Ribosome-binding factor A is a bacterial protein that helps the small ribosomal subunit mature. The target here comes from Cytophagales, and its sequence may cover just one domain. The site is a set of strands with exposed phenylalanines, flanked by a largely acidic helical stretch.

Target sequence: MTQSKRQIKFGKQIQKDLSEIFQKDPRHFFGNSLVTVTGVEMSPDLSFAKTYLSVFPIKDAEEVFYRLDDRKSEVRKLLGNKIGKQVRIIPELAFFHDDTEERASHMDRLIDSLDIPPAEENDEDE

The starting binder is a nanobody: QVQLQESGGGLVQAGGSLRLSCAASGSLRYIQMAGWYRQAPGKQREFVAISIDDAPKYAGSVKGRFTISRDNAKNTVYLQMNSLEPEDTAVYYCNVEDWRGEYWGQGTQVTVSA

Predicted structure:
């Protein structure tokens, strides 16, 4: 178990809020690419959000992520306008590609074959 | 393809200092997240430091003694280790994340003698 119920619930709210923000001006954030927010993972203190995005066409993904990095402060400000009365701290954002097929090409032949446990899963200090 | 190369490890006496470097090569355009982990013999790999933005986070055992930093122009991550103790002896691993995922270095040995 790597996330609490509070982290999961807030992550789903952030995913919805970010999707709504992006849908208001998708060309500004993504250019001509089709981009979907597919998930958000929160840090335990809810101060940081790993935001996962799918991108079509895949060949444009790097430029989409570069474009988003340039606009990260703007996205966070828009998120703050949307949720600022509900939370004490607006989380910092980072954006990651959710392309299971592309990510699976290398690293996850090892990971996916076993649902490889996190380092702290039942791994006591021995 | 991205490769990480750690350097700066070695043997140092207790109370001494070392500066680890982690240089990223290949197709890496920028670093979203960077961190240092370590693994002592017979122990599991443990968190040391992480840099996401201007607010780095540290494991309690190294807070105040270690400083993570990075030079985005060189795609290089640093760990300044001061007031080293024998308990800091471990292989230190660099971890870097960009929009594609995470990358790990092969590790650099740090040995702190009494």
């Amino acid at each position: 178990m790597t996330q609490s119920k509070r982290q999961i619930k807030f992550g789903k709210q952030i995913q919805k809020d970010l999707s709504e923000i992006f849908q208001k001006d998708p060309r500004h954030f993504f250019g001509n690419s089709l981009v979907t927010v597919t998930g958000v993972e929160m840090s335990p203190d809810l101060s940081f959000a790993k935001t996962y995005l799918s991108v079509f066409p895949i060949k444009d993904a790097e430029e989409v992520f570069y474009r988003l990095d340039d606009r990260k402060s703007e996205v966070r400000k828009l998120l703050g306008n949307k949720i600022g009365k509900q939370v004490r701290i607006i989380p910092e954002l980072a954006f990651f590609h959710d392309d299971t097929e592309e990510r699976a090409s290398h690293m996850d032949r090892l990971i996916d074959s076993l649902d490889i446990p996190p380092a702290e899963e039942n791994d006591e200090d021995e | 393809q991205v490769q990480l190369q750690e350097s700066g490890g070695g043997l140092v006496q207790a109370g001494g200092s070392l500066r680890l470097s982690c240089a990223a090569s290949g197709s890496l355009r920028y670093i979203q997240m960077a961190g240092w982990y370590r693994q002592a013999p017979g122990k599991q790999r443990e968190f040391v430091a992480i840099s996401i933005d201007d607010a780095p986070k540290y494991a309690g055992s190294v807070k105040g003694r270690f400083t993570i930093s990075r030079d985005n122009a060189k795609n290089t991550v640093y760990l300044q280790m001061n007031s080293l103790e024998p308990e800091d002896t471990a292989v230190y691993y660099c971890n870097v994340e960009d929009w594609r995922g995470e990358y790990w270095g092969q590790g650099t040995q740090v040995t702190v003698s009494a």

Positions are numbered sequentially along each chain, without an antibody numbering scheme. All structures and outcomes here are computed predictions, not measurements. Each variant is compared with the baseline, the best design so far.

Q: The binder's W99, in CDR3, rests against target A61, E62, F65 and H97, and shares a backbone hydrogen bond with H97. What does W to M at position 99 do?

A: The modelled interaction gets weaker, and no reliable pose emerges. A flexible methionine probably cannot cover this patch as a broad ring does.

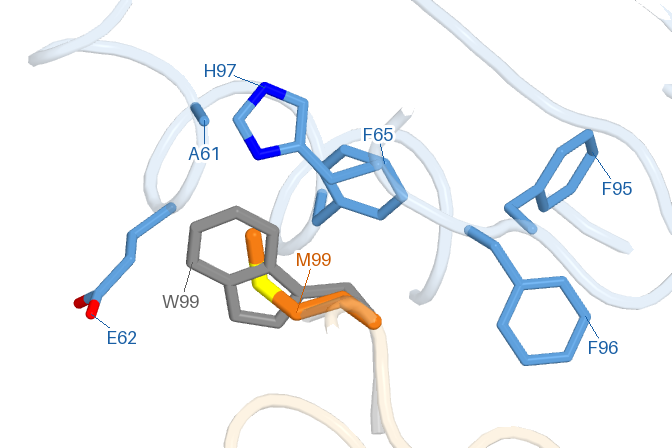
W to M at position 99, with the old side chain gray, the new one orange and target residues, including F65 and H97, blue. The close-ups each come from a single predicted structure, whose polar contacts are dashed; only those that persist from model to model count as bonds in the text.

Q: Nearby, the binder's E97 forms a salt bridge with target K50. What about E to D at position 97?

A: This is predicted to impair binding, and the nanobody's placement becomes uncertain. Aspartate keeps the charge but is one carbon shorter, so it may struggle to reach the lysine.

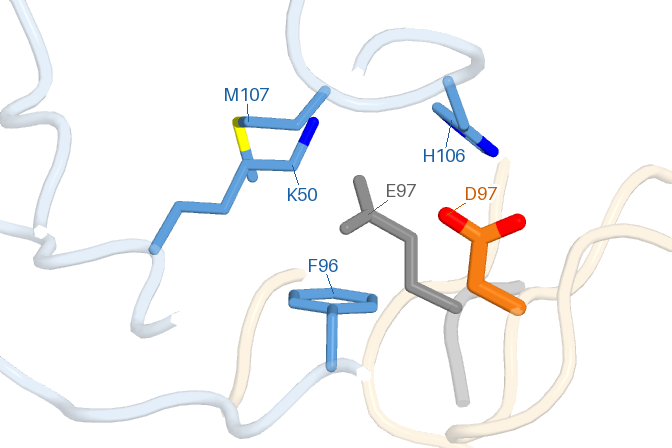
E to D at position 97, with target K50 and F96.

Q: In CDR1, Q32 touches target A94 and F96 and hydrogen bonds to K72 and the backbone of F95. How does Q to Y at position 32 fare?

A: The variant is expected to be a weaker binder. There is no dependable pose to inspect, but tyrosine may be too bulky for a spot so close to the target's backbone.

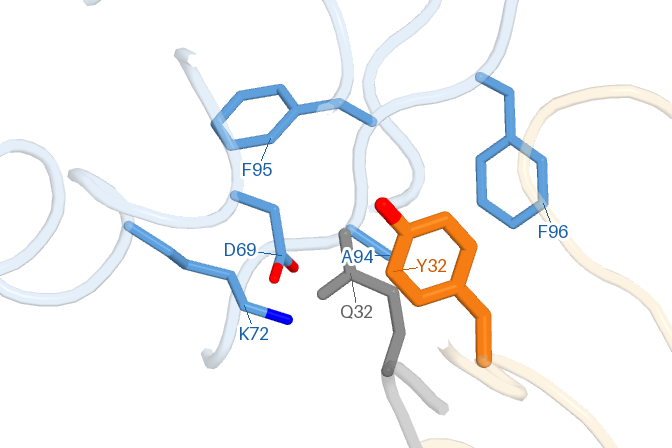
Q to Y at position 32, with target K72, A94, F95 and F96.

Q: What happens with W to Y at position 99, where the tryptophan lies against target A61, E62, F65 and H97?

A: The change is predicted to be tolerated, with no gain, so W99 stays. Tyrosine keeps the packing with target A61, E62 and F65 and the backbone bond to H97. It loses the packing with H97, and binder R29 leaves target Y66. A smaller aromatic ring apparently does enough here.

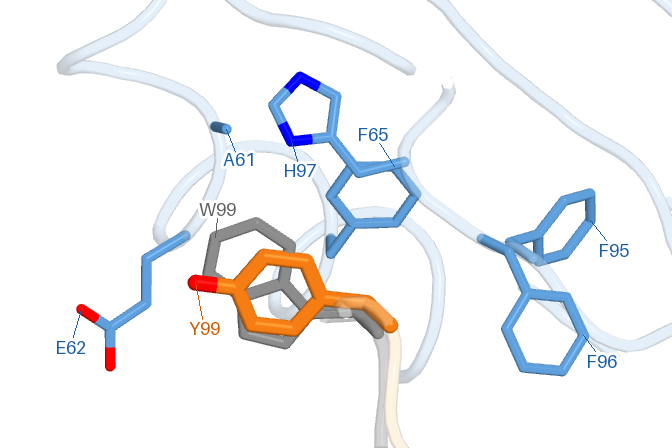
W to Y at position 99, with target A61, E62, F65 and H97.

Q: In CDR2, D53 sits near another negative charge, target E92. What follows from D to R at position 53?

A: The modelled interaction is about as strong as before, and D53 remains. Arginine hydrogen bonds to the backbone of target L93 and lies against K72, which is also positive. One charge conflict seems to replace another, while binder Q32 loses touch with target F96.

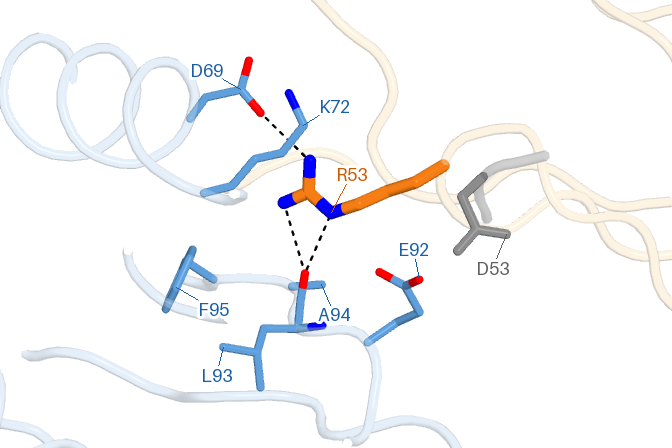
D to R at position 53, with target K72, E92 and L93.

Q: How does W to S at position 99 play out, given the tryptophan's contacts with target A61, E62, F65 and H97?

A: It is predicted to be damaging, and the pose is unresolved. Serine could in principle make the same backbone bond, so the missing ring is the likelier cause, in line with the methionine and tyrosine variants.

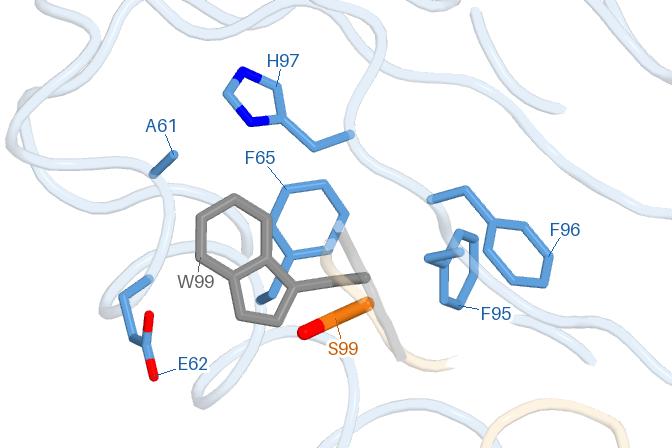
W to S at position 99, with target E62, F65 and H97.

Q: M33, in CDR1, nestles against target F48, K50 and F96. What is the effect of M to D at position 33?

A: Predicted binding is about level, and the baseline stands. However, the nanobody adopts a different pose, in which D33 forms a salt bridge with target K9. The result therefore says little about whether the original hydrophobic patch accepts a charge.

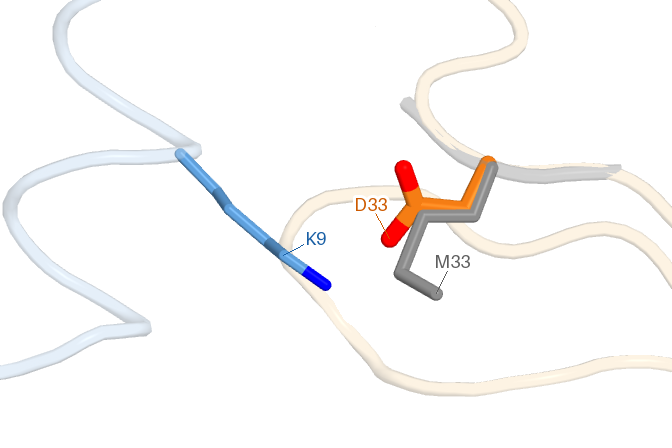
M to D at position 33, with target K9 and the old binder laid onto the new pose.

Q: And M to I at position 33, replacing that same methionine beside target F48, K50 and F96?

A: The modelled interaction gets stronger, and I33 joins the baseline. Isoleucine still touches target F48 and F96 but trades K50 for A94, while binder Q32 shifts its packing from target F96 to F95. A compact, branched side chain may sit more snugly on these strands.

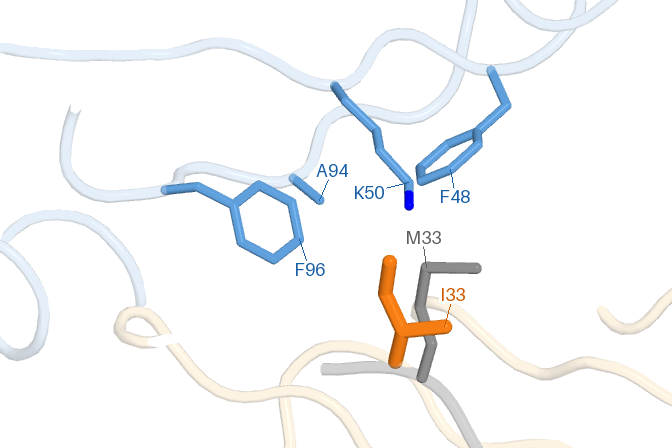
M to I at position 33, with target F48, K50, A94 and F96.

Q: R29, in CDR1, now leans on target E62 and Y66 and forms salt bridges with E62 and E63. What does R to E at position 29 do?

A: This variant is expected to be a much weaker binder, and it has no trustworthy pose. A negative side chain facing the acidic helix probably turns attraction into repulsion.

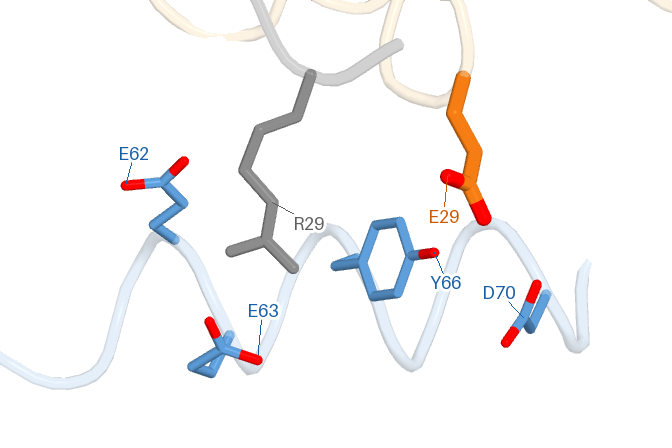
R to E at position 29, laid onto the earlier design's pose, with target E62, E63, Y66 and D70.

Q: With I33 in place, binder Q32 touches target A94 and F95 and hydrogen bonds to the F95 backbone. How does Q to Y at position 32 fare in this setting?

A: It is predicted to impair binding severely, again without a settled pose. The new neighbor does not seem to make room for a large ring.

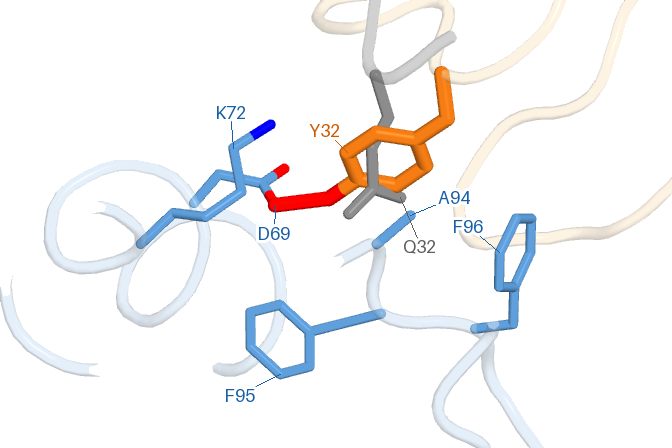
Q to Y at position 32, with target D69, K72, A94, F95 and F96.

Q: G101, in CDR3, makes no consistent contact with the target. What comes of G to R at position 101?

A: The modelled interaction gets far weaker, and the nanobody cannot be placed reliably. Contacts do not explain this. Glycine may permit a loop shape that arginine disrupts.

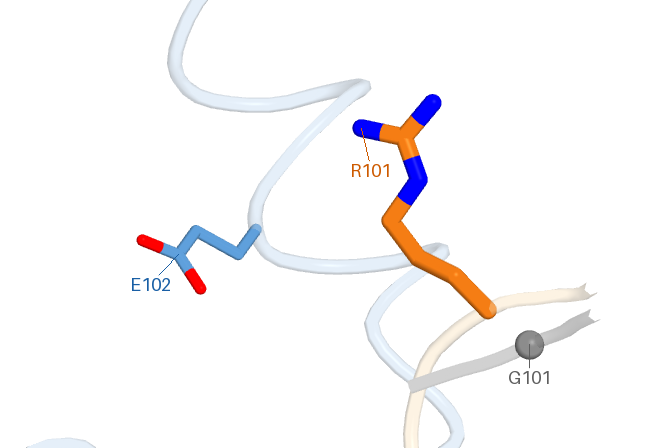
G to R at position 101, with target E102.

Q: What about Q to N at position 32, shortening the side chain that meets target A94 and F95?

A: This is predicted to be tolerated, though Q32 stays in the baseline. Asparagine keeps the hydrogen bond to the target's F95 backbone and packs against F96. Together with the tyrosine variants, this suggests that the position suits a modestly sized amide.

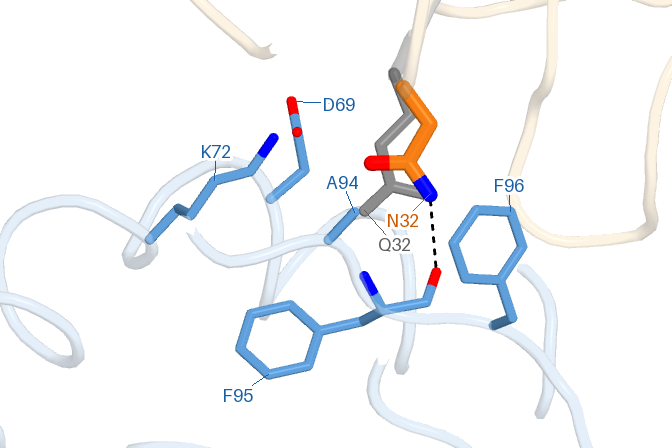
Q to N at position 32, with target A94, F95 and F96.

Q: Binder R29 pairs with target E62 and E63 and touches Y66. What happens with R to N at position 29?

A: The change is predicted to be damaging and leaves the pose in doubt. The loss is smaller than with glutamate, as might be expected from removing an attraction without adding a repulsion.

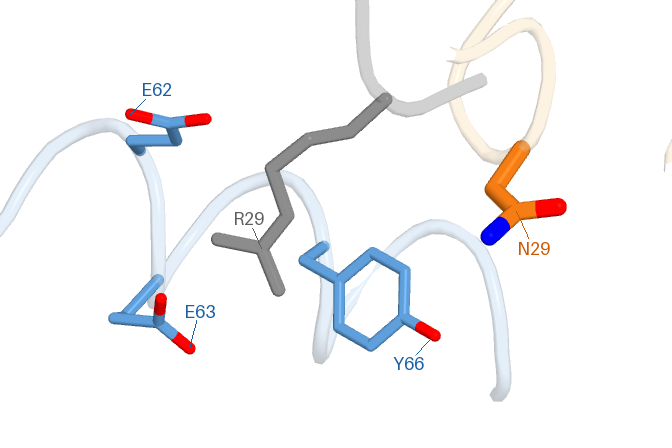
R to N at position 29, laid onto the earlier design's pose, with target E62, E63 and Y66.

Q: And R to K at position 29, starting from the same contacts with target E62, E63 and Y66?

A: Predicted binding is essentially unchanged, so R29 is retained. The pose shifts and lysine finds no lasting partner, while binder Q32 gains a hydrogen bond to target D69 and packing with F96. Those gains may compensate, or a positive charge near the acidic helix may help even without a fixed salt bridge.

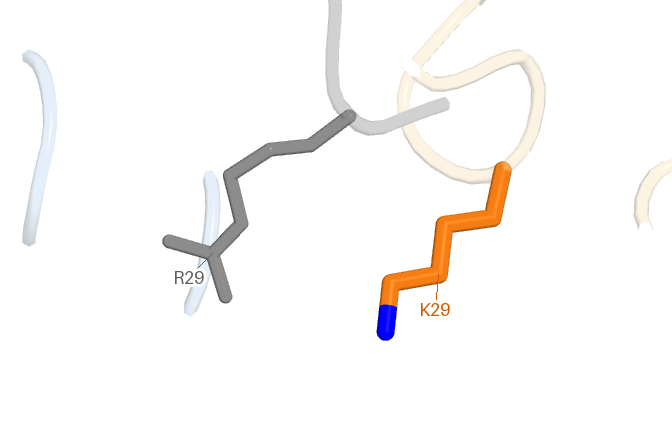
R to K at position 29, with the old binder laid onto the new pose.

Q: I31, in CDR1, has no regular partner on the target. What does I to V at position 31 do?

A: It is predicted to improve binding, and V31 is carried forward. Valine has no regular partner either, but its neighbors rearrange. Binder R29 leaves target E62 and E63 for a salt bridge with D70, and binder Q32 gains a hydrogen bond to target D69 and packing with F96. The smaller side chain may let the loop settle differently.

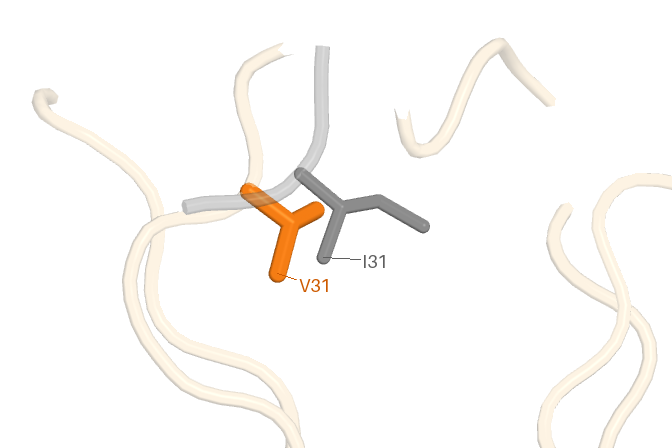
I to V at position 31, with no target residue close enough to be drawn.

Q: A55, in CDR2, touches target E92. How does A to Y at position 55 turn out?

A: The variant is expected to be a weaker binder. Tyrosine still touches E92, but binder I52 loses its packing with that residue, as does binder D53 with target K72. The larger ring may nudge CDR2 away from the surface.

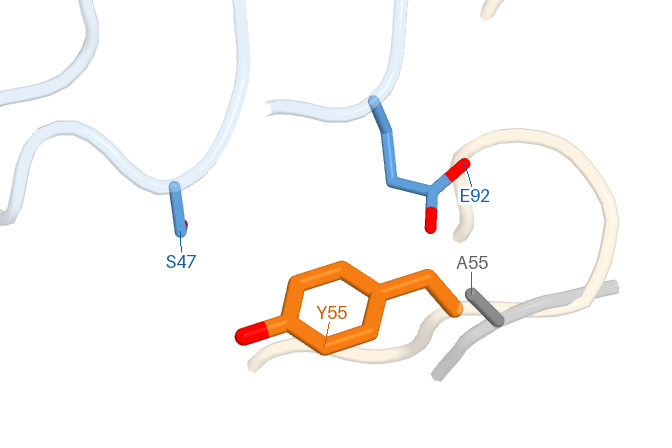
A to Y at position 55, with target S47 and E92.

Q: Binder R29 now forms its salt bridge with target D70. What follows from R to G at position 29?

A: The modelled interaction gets much weaker. Glycine makes no persistent contact, and binder Y30 comes off target Y66, although binder I33 picks up target K50. Losing the positive charge and loosening the loop could both contribute.

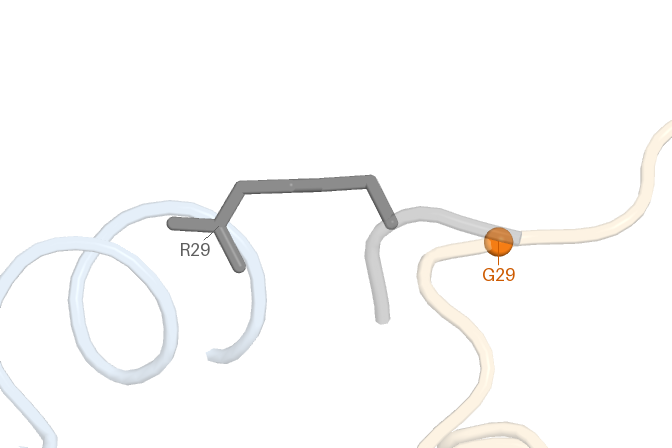
R to G at position 29, with the old binder laid onto the new pose.

Q: I50, in CDR2, rests on target F48. What is the effect of I to L at position 50?

A: The change is predicted to be advantageous, and L50 enters the baseline. Leucine keeps the contact with F48, and binder I33 gains one with target K50. Since the two side chains are the same size, the different branching probably improves the fit.

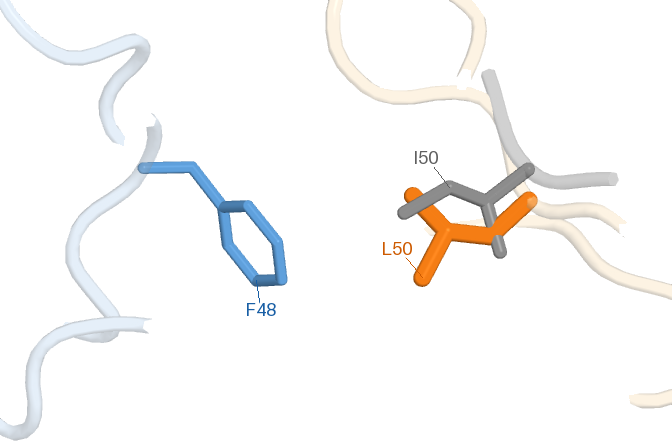
I to L at position 50, with target F48.

The best design overall combines I to V at position 31, M to I at position 33 and I to L at position 50. It is expected to be a much stronger binder than the starting nanobody, although confidence in its modelled interface is only moderate.

Final sequence: QVQLQESGGGLVQAGGSLRLSCAASGSLRYVQIAGWYRQAPGKQREFVALSIDDAPKYAGSVKGRFTISRDNAKNTVYLQMNSLEPEDTAVYYCNVEDWRGEYWGQGTQVTVSA

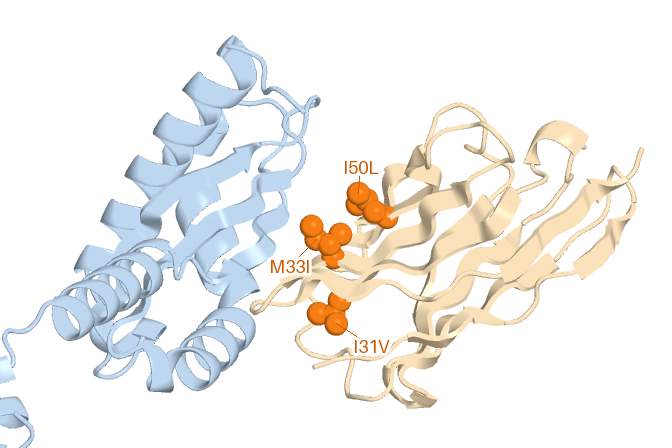
The whole final complex, with the target pale blue, the binder pale orange and the side chains that differ from the start as orange spheres.

So what does this target want from a binder? On the strands, the predictions favor well-fitted aliphatic side chains: isoleucine at binder position 33 against target K50, A94 and F96, and leucine at position 50 against target F48. Beside them, position 32 suits an amide that can hydrogen bond to the target's F95 backbone, and position 97 suits a glutamate long enough to reach target K50.

Along the helix, they favor an aromatic ring at binder position 99, either tryptophan or tyrosine, over target A61, E62 and F65. They also favor a positive charge at position 29, with valine at position 31 apparently helping indirectly through the loop.

The changes to avoid, by these predictions, are removing the ring at binder position 99, removing or reversing the charge at 29, shortening the acid at 97, and adding bulk with tyrosine at 32 or 55 or arginine at 101.